The target was a DUF2284 domain-containing protein.

Target sequence: MKFTYQVQDFTVTVSTEEYIRRFSNSECFIKYCKECRNYGKVWVCPPFSHDTMAELRQYARVLLVATKITPDGKKIPFSEVNRFFRPERLRIEKRLRDMEMTYGGKAFAYAGSCLYCPEGTCSRLDNQPCRHPELVRPSLESYGLDLGKTASELFGFPLLWSNDGYLPEYLTLICGLFHNGKMDC

Starting binder: GLIIPPMETGRNKDGLEVNRGTYTYTIDLDKSPEEIEKDLQKAHKKTDKVLDKSIEIQIKLIQ

Folding the sequences together gives this model.
């Protein structure tokens, strides 16, 4: 039983100042995050103990990666999405962590459930440090950045939602790396 | 099958450089999630260079 899909990786860079100015909505977004099941329960979700915007402003630029995933023809149930979506998340997050290691900065992951611990077992529930600090990164959305607006305005295609229990025309993941370009002058 | 397209570049409506790569993957839904992940990770090795190059260009060079 074969399933085929196309993957398009788009990259764009914008100054941190412009990205925060145009796309930050942390007050509105925090209200919605407080209604999320993971609020305060996983390390990658709010509340954070530090000033997230001050952290981002240490970096001059953000490199954004939008990965557009388009199923070829067949409708499959949305419940099957992680069969291919998890591997694509792992791919992009690894590429950005490797770039963080080489060039410095801070990588940002997709706004989904954590990939590195079993569901419902995050060490935040026991007030203990993350078990995988080398792998785990927050999402842009958890920092109050508007991914719907990011997709439409910077990449030119809107985010889509499932509305019938099947995959939408395409799925999108958006990740990023905040950085200062060359490491030293 | 896997198709490795040429890297594409251009600028968005704000004049920012946008790069992309396009790939096609076929998976067997009868395999376990772990087997599918392993198969895709192997296929990704062949295409990782295209994305990495696009990222490095943007990190190193200011256009």
């Amino acid at each position: 039983m074969k399933f085929t899909y196309q993957v398009q990786d788009f990259t764009v860079t914008v100054s941190t100042e412009e990205y925060i100015r145009r796309f930050s909505n942390s007050e509105c977004f925090i209200k919605y995050c407080k209604e999320c099941r993971n609020y305060g329960k996983v390390w990658v979700c709010p509340p954070f103990s530090h000033d997230t915007m001050a952290e981002l402003r240490q970096y001059a630029r953000v490199l954004l990666v939008a990965t557009k995933i388009t199923p070829d023809g067949k409708k499959i149930p949305f419940s099957e999405v992680n069969r291919f979506f998890r591997p694509e998340r792992l791919r992009i997050e690894k590429r950005l962590r490797d770039m963080e290691m080489t060039y410095g900065g801070k990588a940002f992951a997709y706004a989904g459930s954590c990939l590195y611990c079993p569901e419902g077992t995050c060490s935040r529930l026991d007030n203990q440090p993350c078990r995988h600090p080398e792998l785990v990164r927050p999402s842009l959305e958890s920092y109050g950045l508007d991914l719907g607006k990011t997709a439409s305005e910077l990449f030119g295609f809107p985010l889509l939602w499932s509305n019938d229990g099947y995959l939408p025309e395409y799925l999108t993941l958006i990740c990023g790396l905040f950085h200062n370009g060359k490491m030293d002058c | 099958g896997l198709i490795i397209p040429p890297m594409e570049t251009g600028r968005n409506k704000d004049g920012l450089e946008v790069n992309r790569g396009t790939y096609t993957y076929t998976i067997d839904l009868d395999k376990s999630p772990e087997e599918i992940e392993k198969d895709l990770q192997k296929a990704h090795k062949k295409t990782d260079k295209v994305l990495d190059k696009s990222i490095e260009i943007q990190i190193k060079l200011i256009q």

Every structure here was predicted, and each effect on binding was judged by computation rather than measured at the bench.

The first design carried L51D and scored far below the starting binder, which remained the incumbent. L51, on the binder's helix, had rested against target D9 and R95, whereas the aspartate made no lasting contact. Removing a hydrophobic side chain and putting a negative charge near target D9 probably both hurt. Binder N12, K13 and L16 also lost contacts.

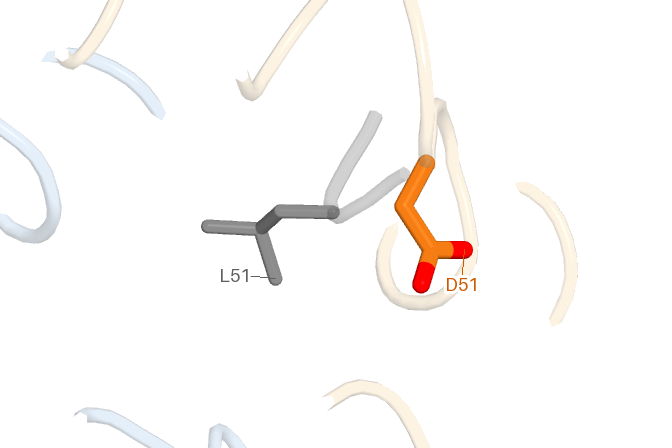
L51D, with the old binder laid onto the new pose, the old side chain gray and the new one orange; target residues, blue in the close-ups, are too distant to be drawn here. Dashes in these pictures mark polar contacts in a single prediction; a bond that most other predictions lack is treated as absent in the text.

D14Q with I36W scored below the incumbent. Binder D14, in a loop, had formed a salt bridge with target R22, which the neutral glutamine only grazed. On the helix, I36 had leaned on target R83; the larger tryptophan met target Y5 instead, while binder P33 took up a contact with R83. Either the missing charge or the added bulk could have been responsible.

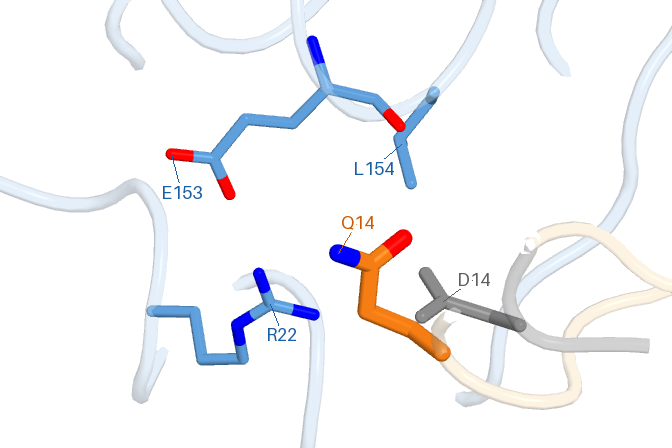
D14Q with target R22, E153 and L154.

The pair R20I and H44M also scored below the incumbent. The helix residue H44 had fitted against target P87, E88 and R91 and hydrogen-bonded to E88. Methionine, unable to donate that bond, kept only R91. On the binder's third strand, I20 exchanged a contact with target F10 for packing and a backbone hydrogen bond with target D9. Losing the histidine was a plausible cost, though the edits were not separated.

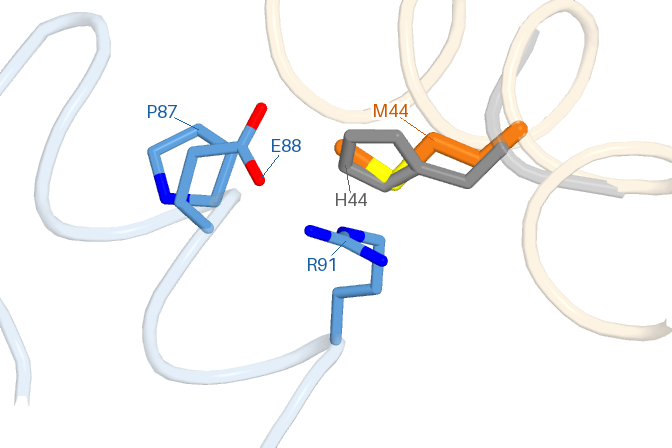
H44M with target P87, E88 and R91.

A design combining V18S, T22Y and D30Y scored about level with the incumbent and was not kept. On the third strand, the small, polar S18 gave up valine's hydrophobic contacts with target F10 and V12, while Y22 lay against target Q6 and Q8 as threonine had. In the following loop, Y30 touched target M1 in place of aspartate's hydrogen bond to its backbone. The pose shifted, breaking binder D14's salt bridge and letting binder Q63 bond to the backbone of target K182, so gains and losses may have cancelled.

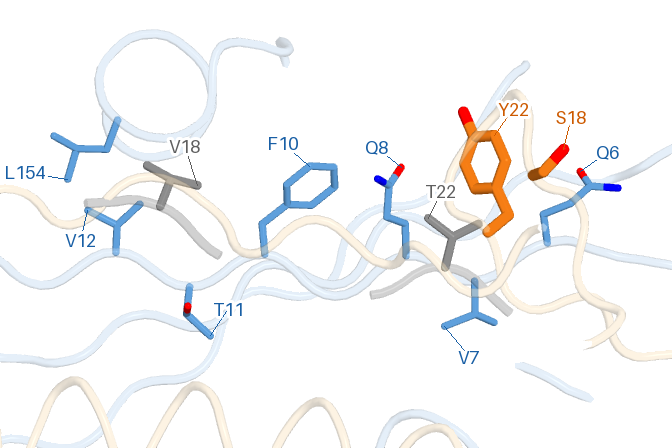
T22Y and V18S with target residues including Q6, Q8, F10 and V12.

E37K, D52P and Q58L, all on the helix, together scored far below the incumbent. The binder could not be placed reliably, leaving only the old contacts to interpret. Binder E37 and D52 had formed salt bridges with target R86 and R95, respectively, and Q58 had hydrogen-bonded to target T11 and T13. A reversed charge, a helix-breaking proline and a lost amide were all reasonable suspects.

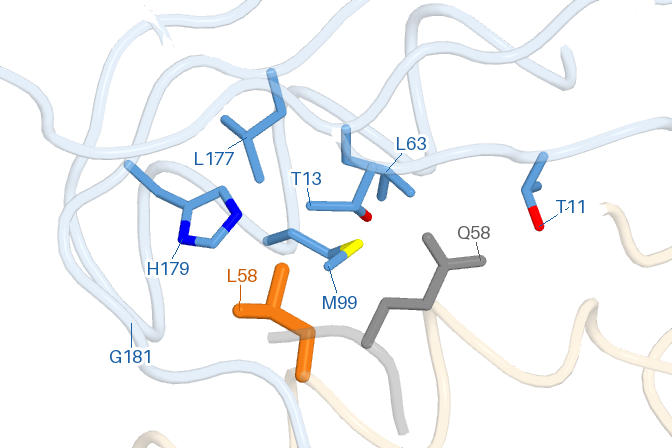
Q58L with target residues including T11, T13, L63 and M99.

On its own, D30W scored far below the incumbent. Tryptophan lay against target M1 but lost the hydrogen bond to its backbone, and binder N12, K13 and L16 shed contacts elsewhere. This loop position seemed to suit a small hydrogen-bond acceptor. Tyrosine had made a similar exchange without a net penalty, however, perhaps because its companion edits or the shifted pose compensated.

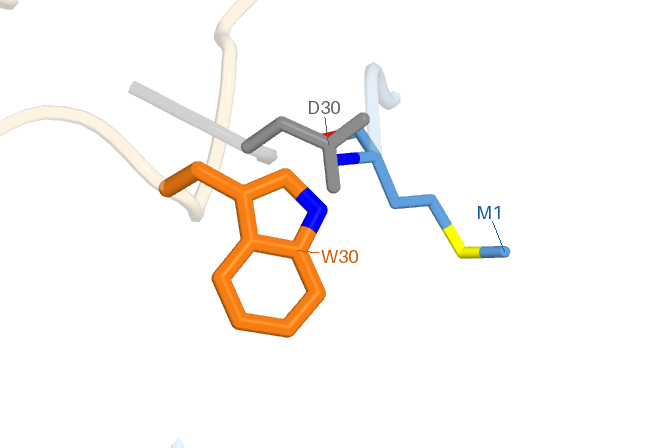
D30W beside target M1.

With L16I, D30T and H44R, the design scored below the incumbent. On the strand, I16 kept target V12 but lost V14, and T30 no longer bonded to target M1. R44 gave up the hydrogen bond to target E88 and brought a positive charge close to target R91. Repulsion may have contributed, although all three edits removed contacts and none could be singled out.

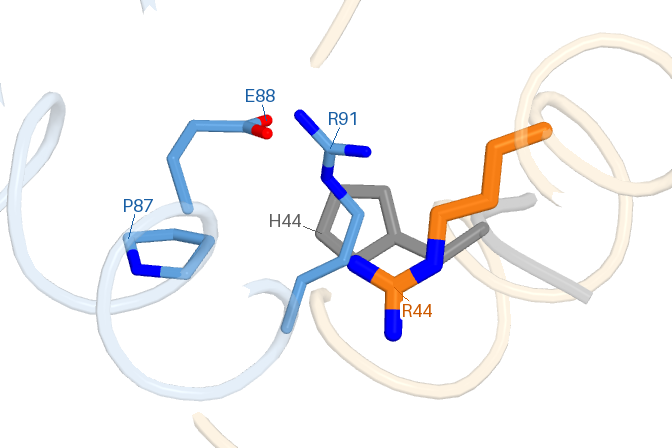
H44R with target P87, E88 and R91.

D52I scored roughly even with the incumbent, which stayed in place. Isoleucine surrendered the salt bridge with target R95 but sat against both R95 and M99. Nonpolar contact with the methionine and the arginine's aliphatic stem apparently served about as well as the charge pair at this helix position.

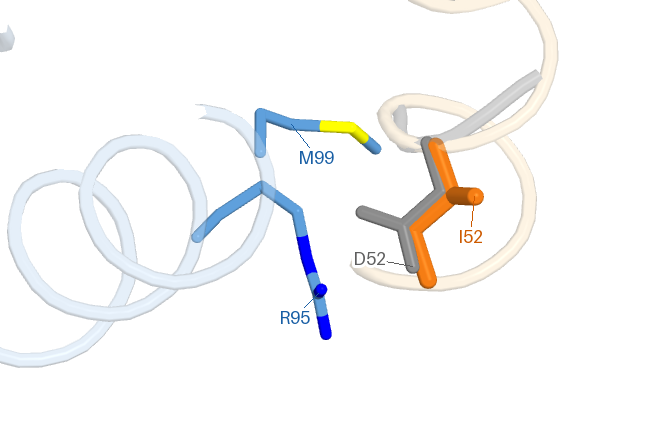
D52I with target R95 and M99.

I27T with D30P scored above the incumbent and replaced it. Near the end of the third strand, T27 preserved the backbone pairing and side-chain contact with target F3, though it no longer reached F84. P30 had no persistent partner. These local losses did not explain the improvement, which may have come from further along the strand: binder Y23 gained a contact with target Y5 and a hydrogen bond to E88, and binder T24 bonded to target Q6.

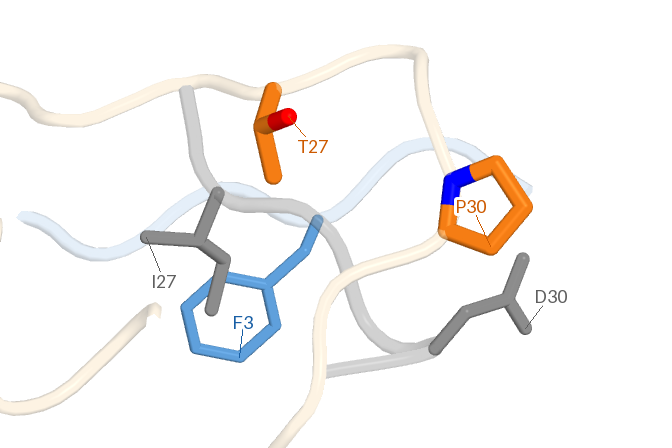
I27T and D30P with target F3, the old binder laid onto the new pose.

P30D, returning that position to aspartate, scored above the new incumbent and was carried forward. The hydrogen bond to the backbone of target M1 came back, and binder D28 and L29 also gained bonds to that backbone, suggesting that aspartate helped seat the whole loop. The incumbent now differed from the start only by I27T, so the preceding gain appeared to belong to threonine rather than proline.

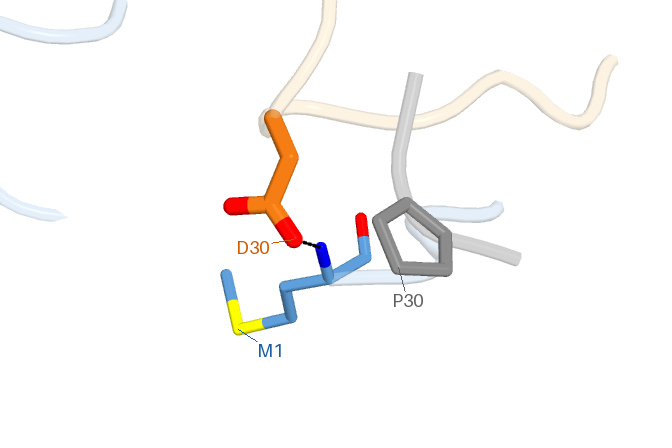
P30D with target M1, the old binder laid onto the new pose.

K60N scored about the same as the incumbent and was set aside. Near the end of the helix, lysine had only brushed target M183, and asparagine did no more with target K182. Such a marginal contact presumably left little to gain or lose.

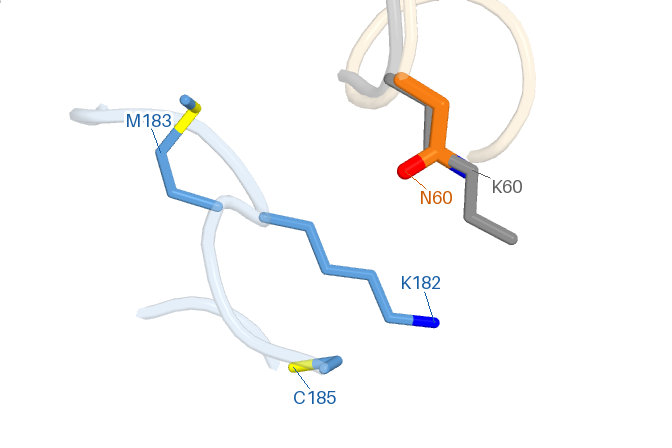
K60N with target K182, M183 and C185.

P5E likewise scored level with the incumbent and was not retained. Proline, on the binder's first strand, had made no regular contact, and glutamate scarcely reached target Q6, consistent with a position at the fringe of the interface.

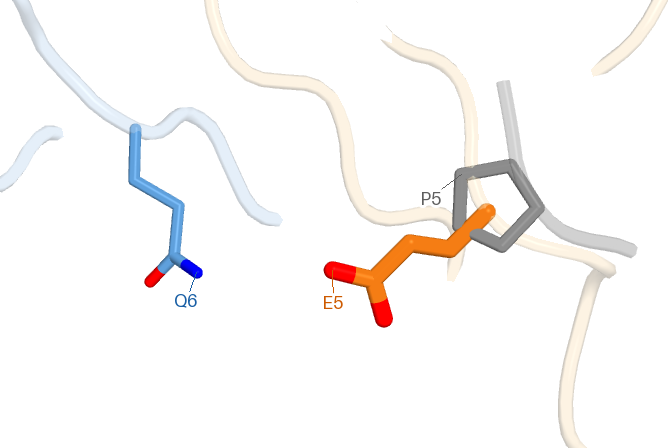
P5E beside target Q6.

Together, R20M and G21T scored on a par with the incumbent, leaving it unchanged. Methionine covered target Q8 and F10 as arginine had, suggesting that a long side chain could do this job without a charge. T21 kept glycine's backbone hydrogen bond with target D9, as might be expected of a residue comfortable in a strand.

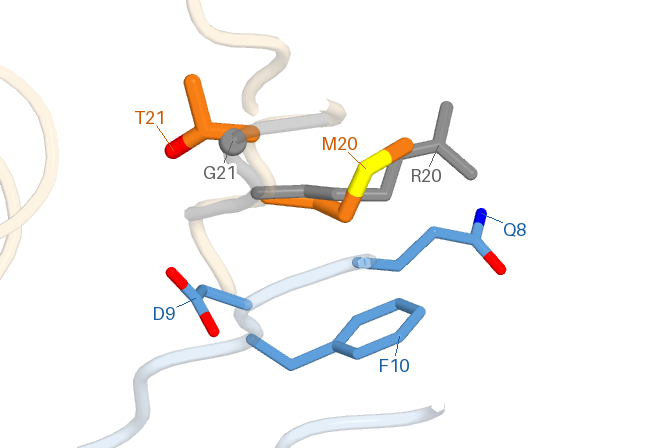
R20M and G21T with target Q8, D9 and F10.

The design bearing R20L and L29W scored far below the incumbent. L20 left target Q8 and F10 for T11 and a backbone bond with D9. In the loop, W29 retained leucine's backbone bonds and reached additional target residues, I76, E80 and F84, but its binder neighbours D28 and D30 lost their bonds to target M1. Accommodating the indole may have unseated the loop, although R20L could have shared the blame. A wider reach did not bring stronger predicted binding.

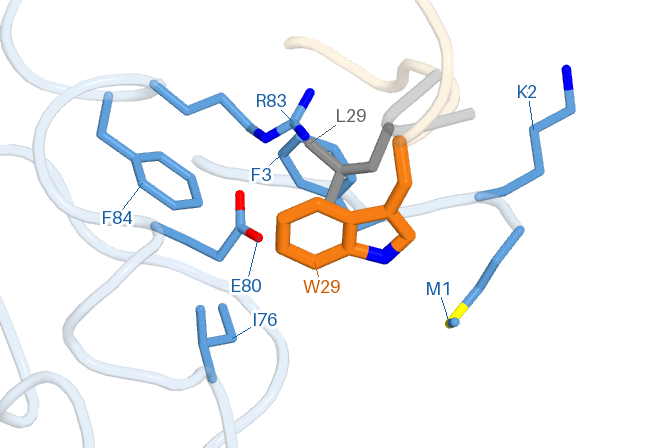
L29W with target residues including M1, F3, I76, E80, R83 and F84.

Combining P5E, T27I and K60N gave a design that scored above the incumbent and took its place. The restored I27 kept the backbone pairing with target F3 and nestled against both F3 and Y5, aromatic partners well suited to a branched hydrophobic side chain. E5 and N60 again only skimmed target Q6 and K182. Binder I59 gained a contact with target G181, while E56 lost one with target Y103. Isoleucine could not simply take the credit: threonine had done better in the starting background, and the other two edits had each been neutral alone. The effect seemed to depend on the combination, in a way the contacts did not explain.

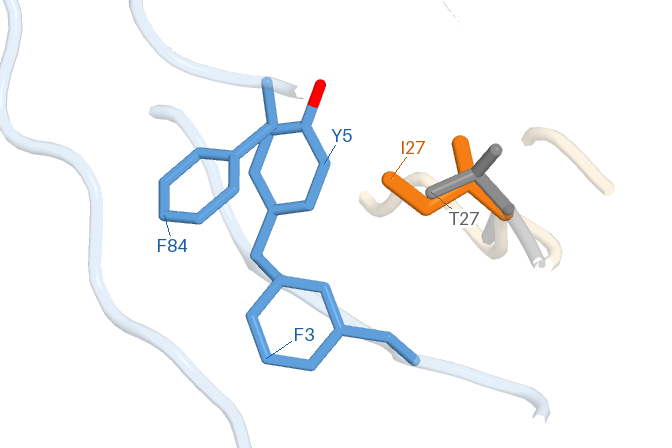
T27I with target F3, Y5 and F84.

That design was the best overall. It had a confidently predicted interface and scored far above the start, although it differed from it only by P5E and K60N.

Final binder: GLIIEPMETGRNKDGLEVNRGTYTYTIDLDKSPEEIEKDLQKAHKKTDKVLDKSIEIQINLIQ

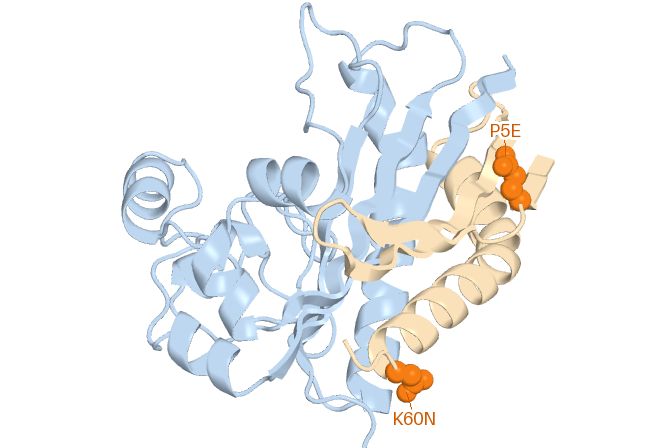
The final complex, with the target pale blue, the binder pale orange and the side chains that differ from the start shown as orange spheres.

The predictions favored a binder that paired one strand with the target's N-terminal strand and laid a helix alongside. Binder N19, G21, Y23, Y25, I27 and L29 supplied the backbone ladder, running from target T11 to M1. Either isoleucine or threonine could serve at binder position 27, depending on the background. The adjoining loop did best with leucine at 29 and with aspartate at 30 to accept a hydrogen bond from the target's backbone.

On the binder's helix, the clearest preference was for hydrophobic leucine over aspartate at 51. Evidence from combined edits also supported histidine at 44 facing target E88, glutamine at 58 facing target T11 and T13, and an acid at 37 facing target R86, as well as the loop acid at 14 facing target R22. Binder I55 and I59 added hydrophobic contact but were never varied. Position 52 accepted aspartate or isoleucine, position 20 accepted arginine or methionine, and the peripheral E5 and N60 were favored together alongside I27.

The predictions argued against an acid at binder position 51 and tryptophan at 30. Less directly, they discouraged tryptophan at 29 or 36, proline within the helix, and positive charges facing the target's arginines.